Designing a minibinder against an ArsR-type helix-turn-helix protein

The target is an HTH arsR-type domain-containing protein from Actinomycetes, or possibly one domain of it.

Target sequence: MTTTTAPNAPSASAPSATTTTACCGITTPGGLTREQAETNATLLKAVADPVRLRLLSIIRDSEGGEACVCDLTPAVGLAQPTVSHHLKVLTEAGLIEREKRGTWAWFRVVPSRLEDVRSIFA

Starting binder sequence: QEFEEIFALDDNYYRLFYLLEKYEKSGDEDEYDEIREQFSDELWERGIALYERYWQARKAAAHQ

Predicted structure:
Amino acid sequence: MTTTTAPNAPSASAPSATTTTACCGITTPGGLTREQAETNATLLKAVADPVRLRLLSIIRDSEGGEACVCDLTPAVGLAQPTVSHHLKVLTEAGLIEREKRGTWAWFRVVPSRLEDVRSIFA
Amino acid sequence: QEFEEIFALDDNYYRLFYLLEKYEKSGDEDEYDEIREQFSDELWERGIALYERYWQARKAAAHQ
Repeated sequence: MTTTTAPNAPSASAPSATTTTACCGITTPGGLTREQAETNATLLKAVADPVRLRLLSIIRDSEGGEACVCDLTPAVGLAQPTVSHHLKVLTEAGLIEREKRGTWAWFRVVPSRLEDVRSIFA
Repeated sequence: QEFEEIFALDDNYYRLFYLLEKYEKSGDEDEYDEIREQFSDELWERGIALYERYWQARKAAAHQ
């Protein structure tokens, strides 16, 4: 039991009252936390595939910013289960959102999530 | 023919192909999710790639 001085160190931090207006942790000082690195790695793995990059681009550039799996399948020339596999990976990474409309699923790109990908290397 | 040899090696590939062909007919993404949960990640990754080759071969034969 040698930690008797710890309580006396913190209170001098009146600096937070100085001029800071940054409230939301916009910048991560000292690099990524472990949790952030794990999140970024999962996100990068989700985009690191030629078919998934093609799917993202096709959905983004489609009319209205959305596309049906029925249109995506012929656009990439792959079996529907293959396309659905890739769409699931993208959905679970938060890069696209799925909406079921009748029999078919529709997908939209999540722009903030694409920005998250870009920002990893910013 | 290559696929018949793969099916003979592991009944899980046969079952996966059967389920995926069924899913192609239904188009229901919830059914896809249910199928996905039945297989280990290793079998799934390999099986999806094999199914794609099977599908491409089937598609090519339909053009003849």

The site runs from a target loop, G77 to A79, into a helix bearing Q80, P81, T82, S84, H85 and K88, with R98 and A105 on nearby strands. The 64-residue binder meets it mainly through helices 2, 3 and 4. Below, positions up to 64 belong to the binder and higher numbers to the target.

All structures and binding outcomes here are computed predictions, with no experimental measurement behind them. Each variant is made from the baseline, the best design so far, and compared with it.

What happens with Y to L at position 23, E to A at 29 and E to W at 52? Y23 in helix 2 hydrogen-bonds to target Q80 and S84, E29 in helix 3 to S84, and E52 in helix 4 to T82 and the A79 backbone. Predicted affinity is much lower, and no reliable binding arrangement emerges. Removing polar groups from all three helices may be the cause.

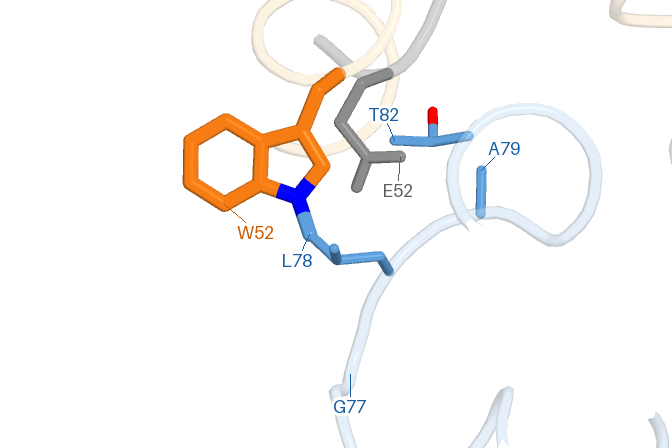
E to W at position 52, with the old side chain gray, the new one orange and target G77, L78, A79 and T82 blue. In every panel, a dashed line is a polar contact in that particular model; the text counts only contacts that most of the models share.

How about D to E at position 33 with E to N at 52? D33 in helix 3 forms salt bridges with target K88 and R98, while E52 bonds to A79 and T82. The binder cannot be placed with confidence, and predicted affinity is far lower. Both mutations alter side-chain length, so reach may matter.

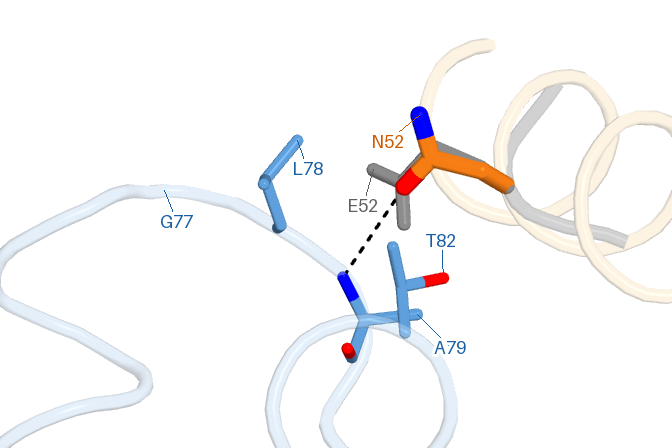
E to N at position 52, beside target L78, A79 and T82.

What follows from E to W at position 24 and Q to Y at 56? E24 in helix 2 rests against target P81, and Q56 in helix 4 hydrogen-bonds to the G77 backbone. Predicted affinity is much lower, with the binder's placement uncertain. Bulky rings may fit these spots poorly.

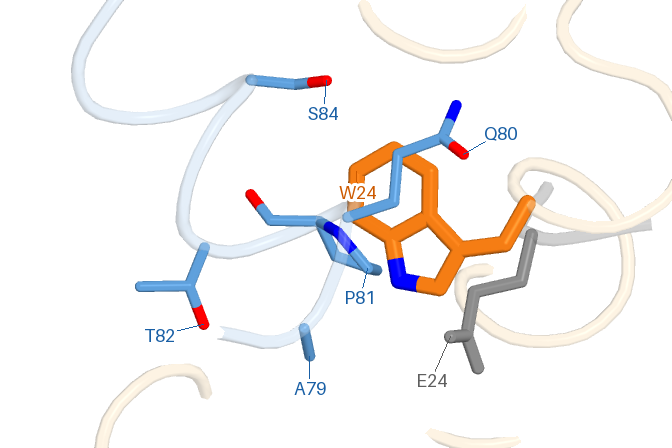
E to W at position 24, laid onto the earlier design's pose near target A79, Q80 and P81.

And Y to A at position 23 with Q to W at 56? The original residues bond to target Q80 and S84, and to G77, respectively. The result is far lower predicted affinity and no dependable pose, possibly because both attachments are disturbed together.

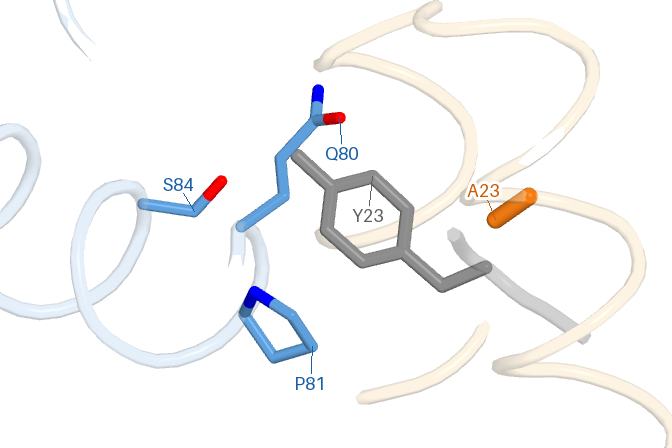
Y to A at position 23, beside target Q80, P81 and S84.

What do L to S at position 9 and D to G at 30 do? L9 in helix 1 has no lasting target contact, while D30 in helix 3 forms salt bridges with R98 and K100. Predicted affinity is higher, and both mutations enter the baseline. G30 only grazes K100 and D33 loses its K88 bridge, but E29 gains contact with V69 and a hydrogen bond to Q80. Glycine may let this stretch settle differently, though its effect is not isolated.

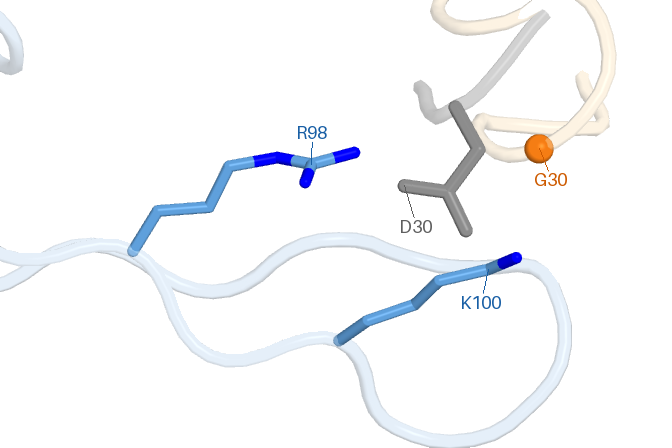
D to G at position 30, near target R98 and K100.

What comes of Y to L at position 23, Y to M at 32 and Y to A at 51? Y23 bonds to target Q80 and S84, Y32 in helix 3 meets S84 and the H85 backbone, and Y51 in helix 4 covers A79 and P81. Predicted affinity is much lower. M32 still lies along the target helix, but L23 hardly reaches P81 and A51 loses steady contact, suggesting too little cover around the proline.

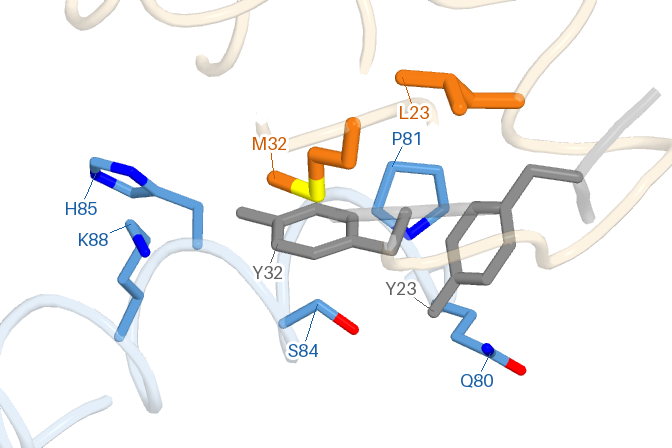
Y to M at position 32 and Y to L at 23, near target P81, S84 and H85.

How does G to I at position 30 fare with R to K at 36? G30 grazes target K100, and R36 in helix 3 leans on K88. This variant has far lower predicted affinity. I30 adds no contact, K36 slips off the target, and E29 loses V69 and Q80. A branched side chain may undo the arrangement glycine allowed.

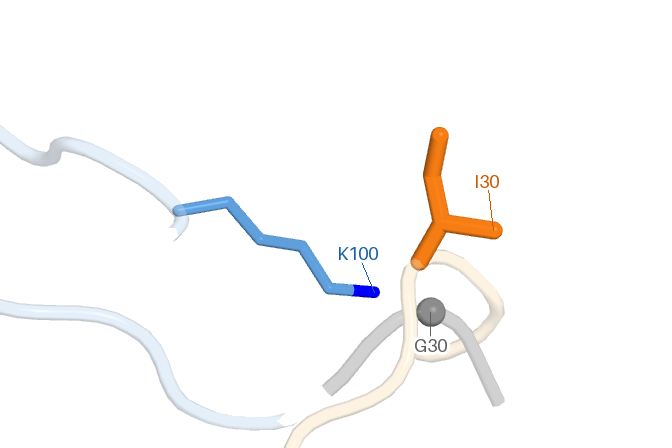
G to I at position 30, near target K100.

What about Y to R at position 14 and E to Q at 24, both in helix 2? Y14 makes no steady contact, and E24 now only brushes target Q80 and P81. Predicted affinity comes out higher, making this the baseline. Q24 lies against A79 and P81 and hydrogen-bonds to the Q80 backbone, while R14 stays unengaged. An amide can donate hydrogen bonds as well as accept them, which may help, although R14 could contribute indirectly.

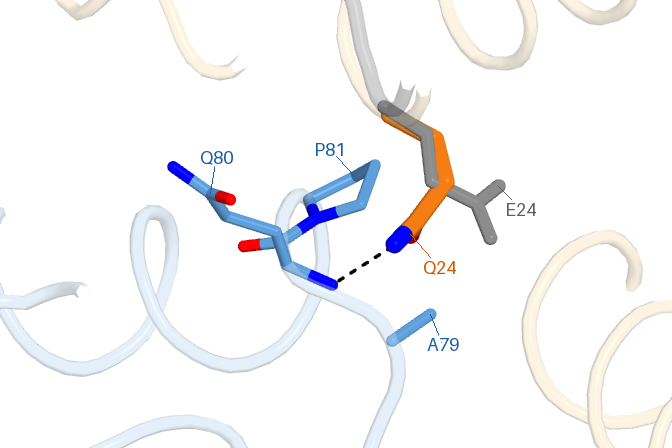
E to Q at position 24, beside target A79, Q80 and P81.

Where do L to G at position 20 and I to L at 48 lead? L20 in helix 2 touches target P81, and I48 in helix 4 touches P81 and T82. They give much lower predicted affinity. L48 meets P81 and H85, and the G20 backbone bonds to S84, but Y23 and E29 lose their bonds to Q80. Removing the leucine at 20 may let the interface shift.

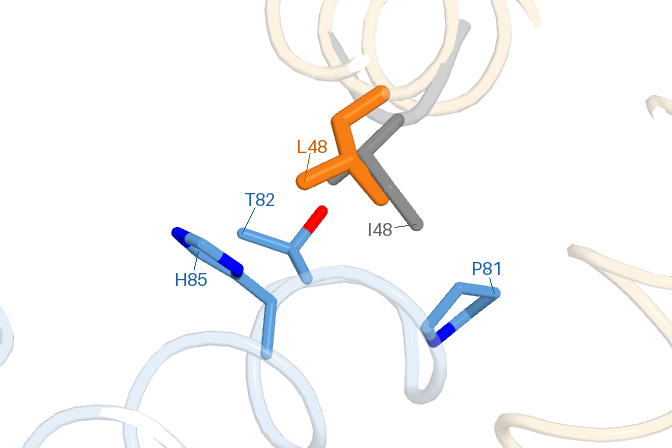
I to L at position 48, near target P81, T82 and H85.

What is the effect of E to M at position 45 and Y to F at 51? E45 in helix 4 skims target H85, while Y51 covers A79 and P81. Predicted affinity is about the same, so the baseline stays. M45 settles against H85 and F51 keeps the ring's contacts, suggesting the hydroxyl is dispensable.

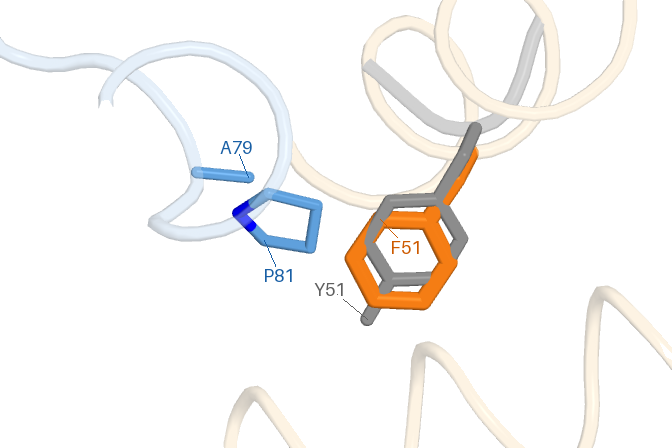
Y to F at position 51, beside target A79 and P81.

What if the pair is Y to F at position 32 and Y to V at 51? Y32 meets target S84 and bonds to the H85 backbone, and Y51 sits over A79 and P81. Predicted affinity is far lower. F32 lines the target helix without that bond, V51 has no steady contact, and Q24 loses its Q80 bond. Valine, like alanine, is probably too short at 51.

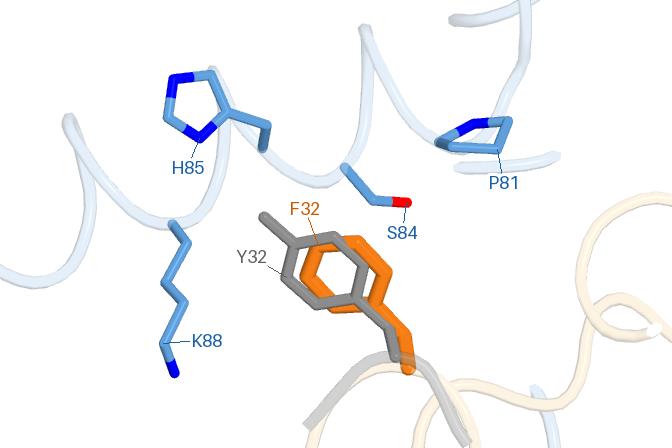
Y to F at position 32, near target P81, S84, H85 and K88.

How do Q to Y at position 24, E to N at 45 and Q to R at 56 combine? The glutamines bond to the target backbone at Q80 and G77, and E45 skims H85. Together they yield much lower predicted affinity. Y24 touches only P81, while N45 brushes H85 and R56 brushes L78. The lost backbone bonds are a plausible cause.

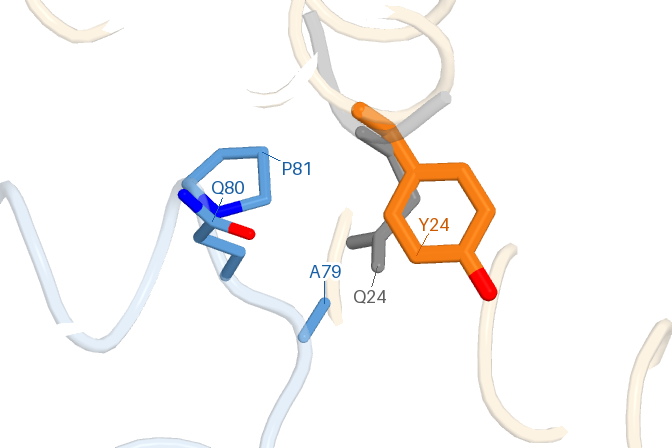
Q to Y at position 24, beside target A79, Q80 and P81.

And Y to F at position 23 with E to H at 45? Y23 bonds to target Q80 and S84, and E45 scarcely reaches H85. Predicted affinity is essentially unchanged, and neither mutation is kept. F23 presses against Q80, P81 and S84, while H45 stays peripheral. The ring at 23 may matter more than its hydroxyl.

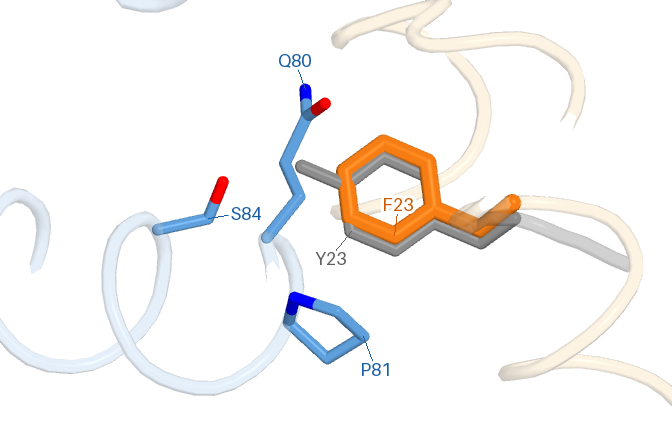
Y to F at position 23, beside target Q80, P81 and S84.

What results from Y to H at position 23, E to M at 29 and R to Q at 58? Y23 and E29 both bond to target Q80 and S84, and E29 also pairs with R98 and contacts V69 and T103 through A105. R58 in helix 4 has no steady partner. Predicted affinity is higher, and all three mutations are carried forward. H23 keeps ring contacts and the S84 bond, M29 nestles against S84, R98, A105 and F107, and D33 regains K88. Methionine plausibly suits this partly nonpolar patch, but no mutation can be credited alone.

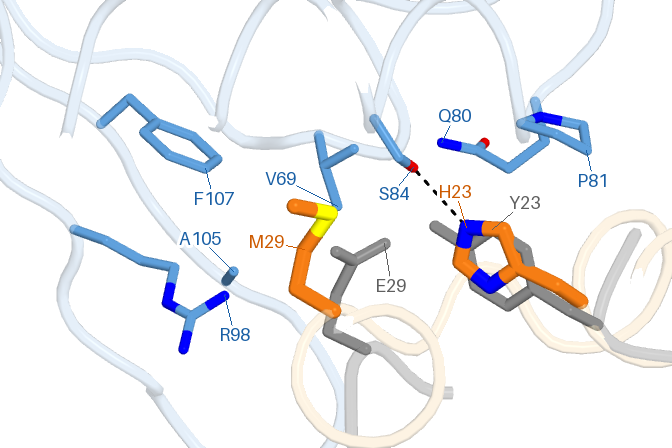
E to M at position 29 and Y to H at 23, near target Q80, S84, R98, A105 and F107.

What happens with E to N at position 52 and W to Q at 55? E52 bonds to target A79 and T82, and W55 in helix 4 spans G77 to A79. Predicted affinity is much lower. N52 keeps only T82, Q55 keeps only A79, and Q56 loses its G77 bond. The smaller residues seem unable to hold the loop.

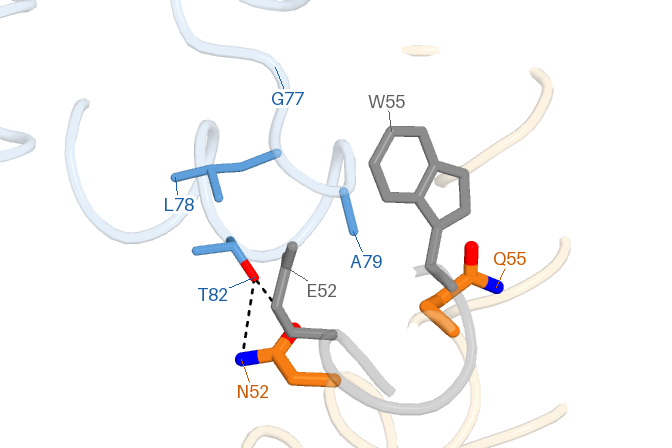
E to N at position 52 and W to Q at 55, near target G77, L78, A79 and T82.

How about Q to M at position 24 and D to Q at 33? Q24 bonds to the target's Q80 backbone, and D33 pairs with K88 and R98. The variant's predicted affinity is far lower. M24 preserves the packing without the bond, and Q33 offers just a hydrogen bond to K88. Packing apparently cannot replace these polar interactions.

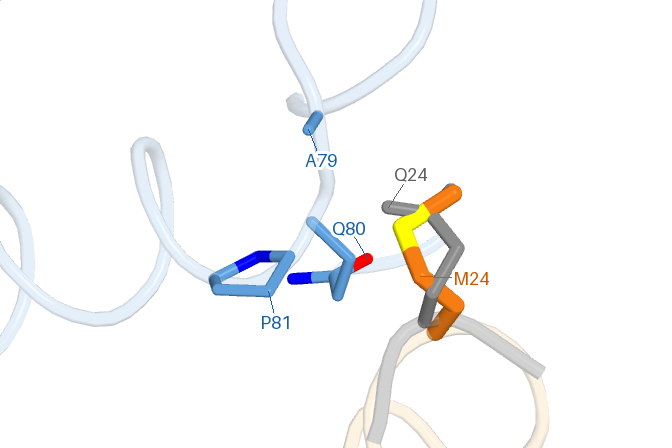
Q to M at position 24, beside target A79, Q80 and P81.

What do M to R at position 29 and Q to F at 56 bring? M29 occupies the patch by target R98, A105 and F107, and Q56 bonds to G77. They bring much lower predicted affinity. R29 moves to T103 and W104, F56 touches L78 without a backbone bond, and D33 loses R98. Repulsion between R29 and R98 may contribute.

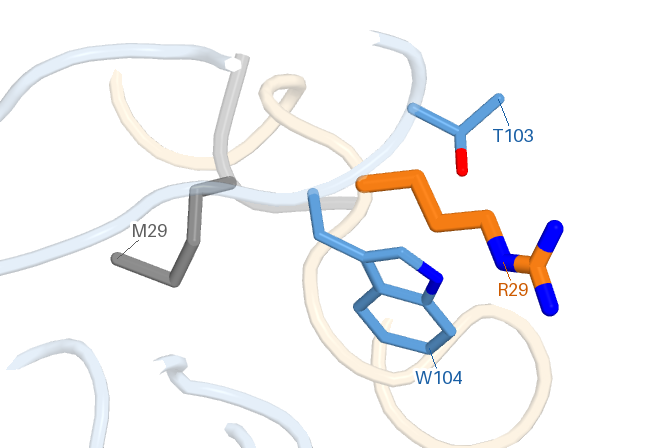
M to R at position 29, with the old binder laid onto the new pose near target T103 and W104.

The best design carries S9, R14, H23, Q24, M29, G30 and Q58. Its predicted affinity is far higher than the starting binder's, and its interface is modelled with confidence.

Final binder sequence: QEFEEIFASDDNYRRLFYLLEKHQKSGDMGEYDEIREQFSDELWERGIALYERYWQAQKAAAHQ

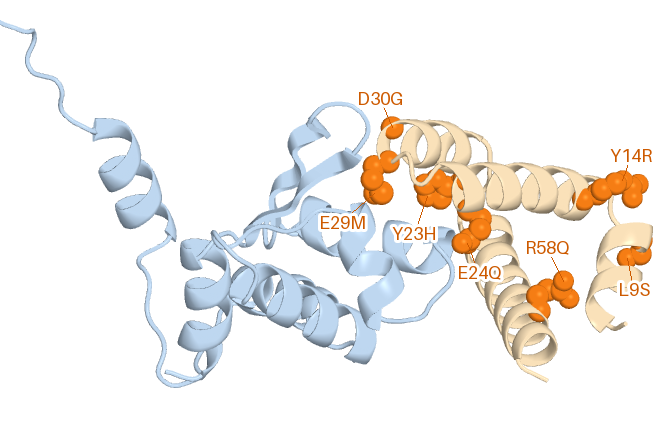
The final complex, with the target pale blue, the binder pale orange and side chains that differ from the start as orange spheres.

Because mutations come in groups, lessons about single positions remain inferences. Around target P81, the predictions favor nonpolar L20 and I48 with rings at 23 and 51, neither of which appears to need a hydroxyl. They favor W55 across the target loop, and hydrogen bonds to the target backbone from Q24, Y32, E52 and Q56. Toward the strands, they favor methionine at 29, glycine at 30 and aspartate at 33 facing K88 and R98. They disfavor shrinking the side chains around P81, replacing the glutamines at 24 and 56 with bulky residues, changing the reach of D33 or E52, and placing a positive charge at 29.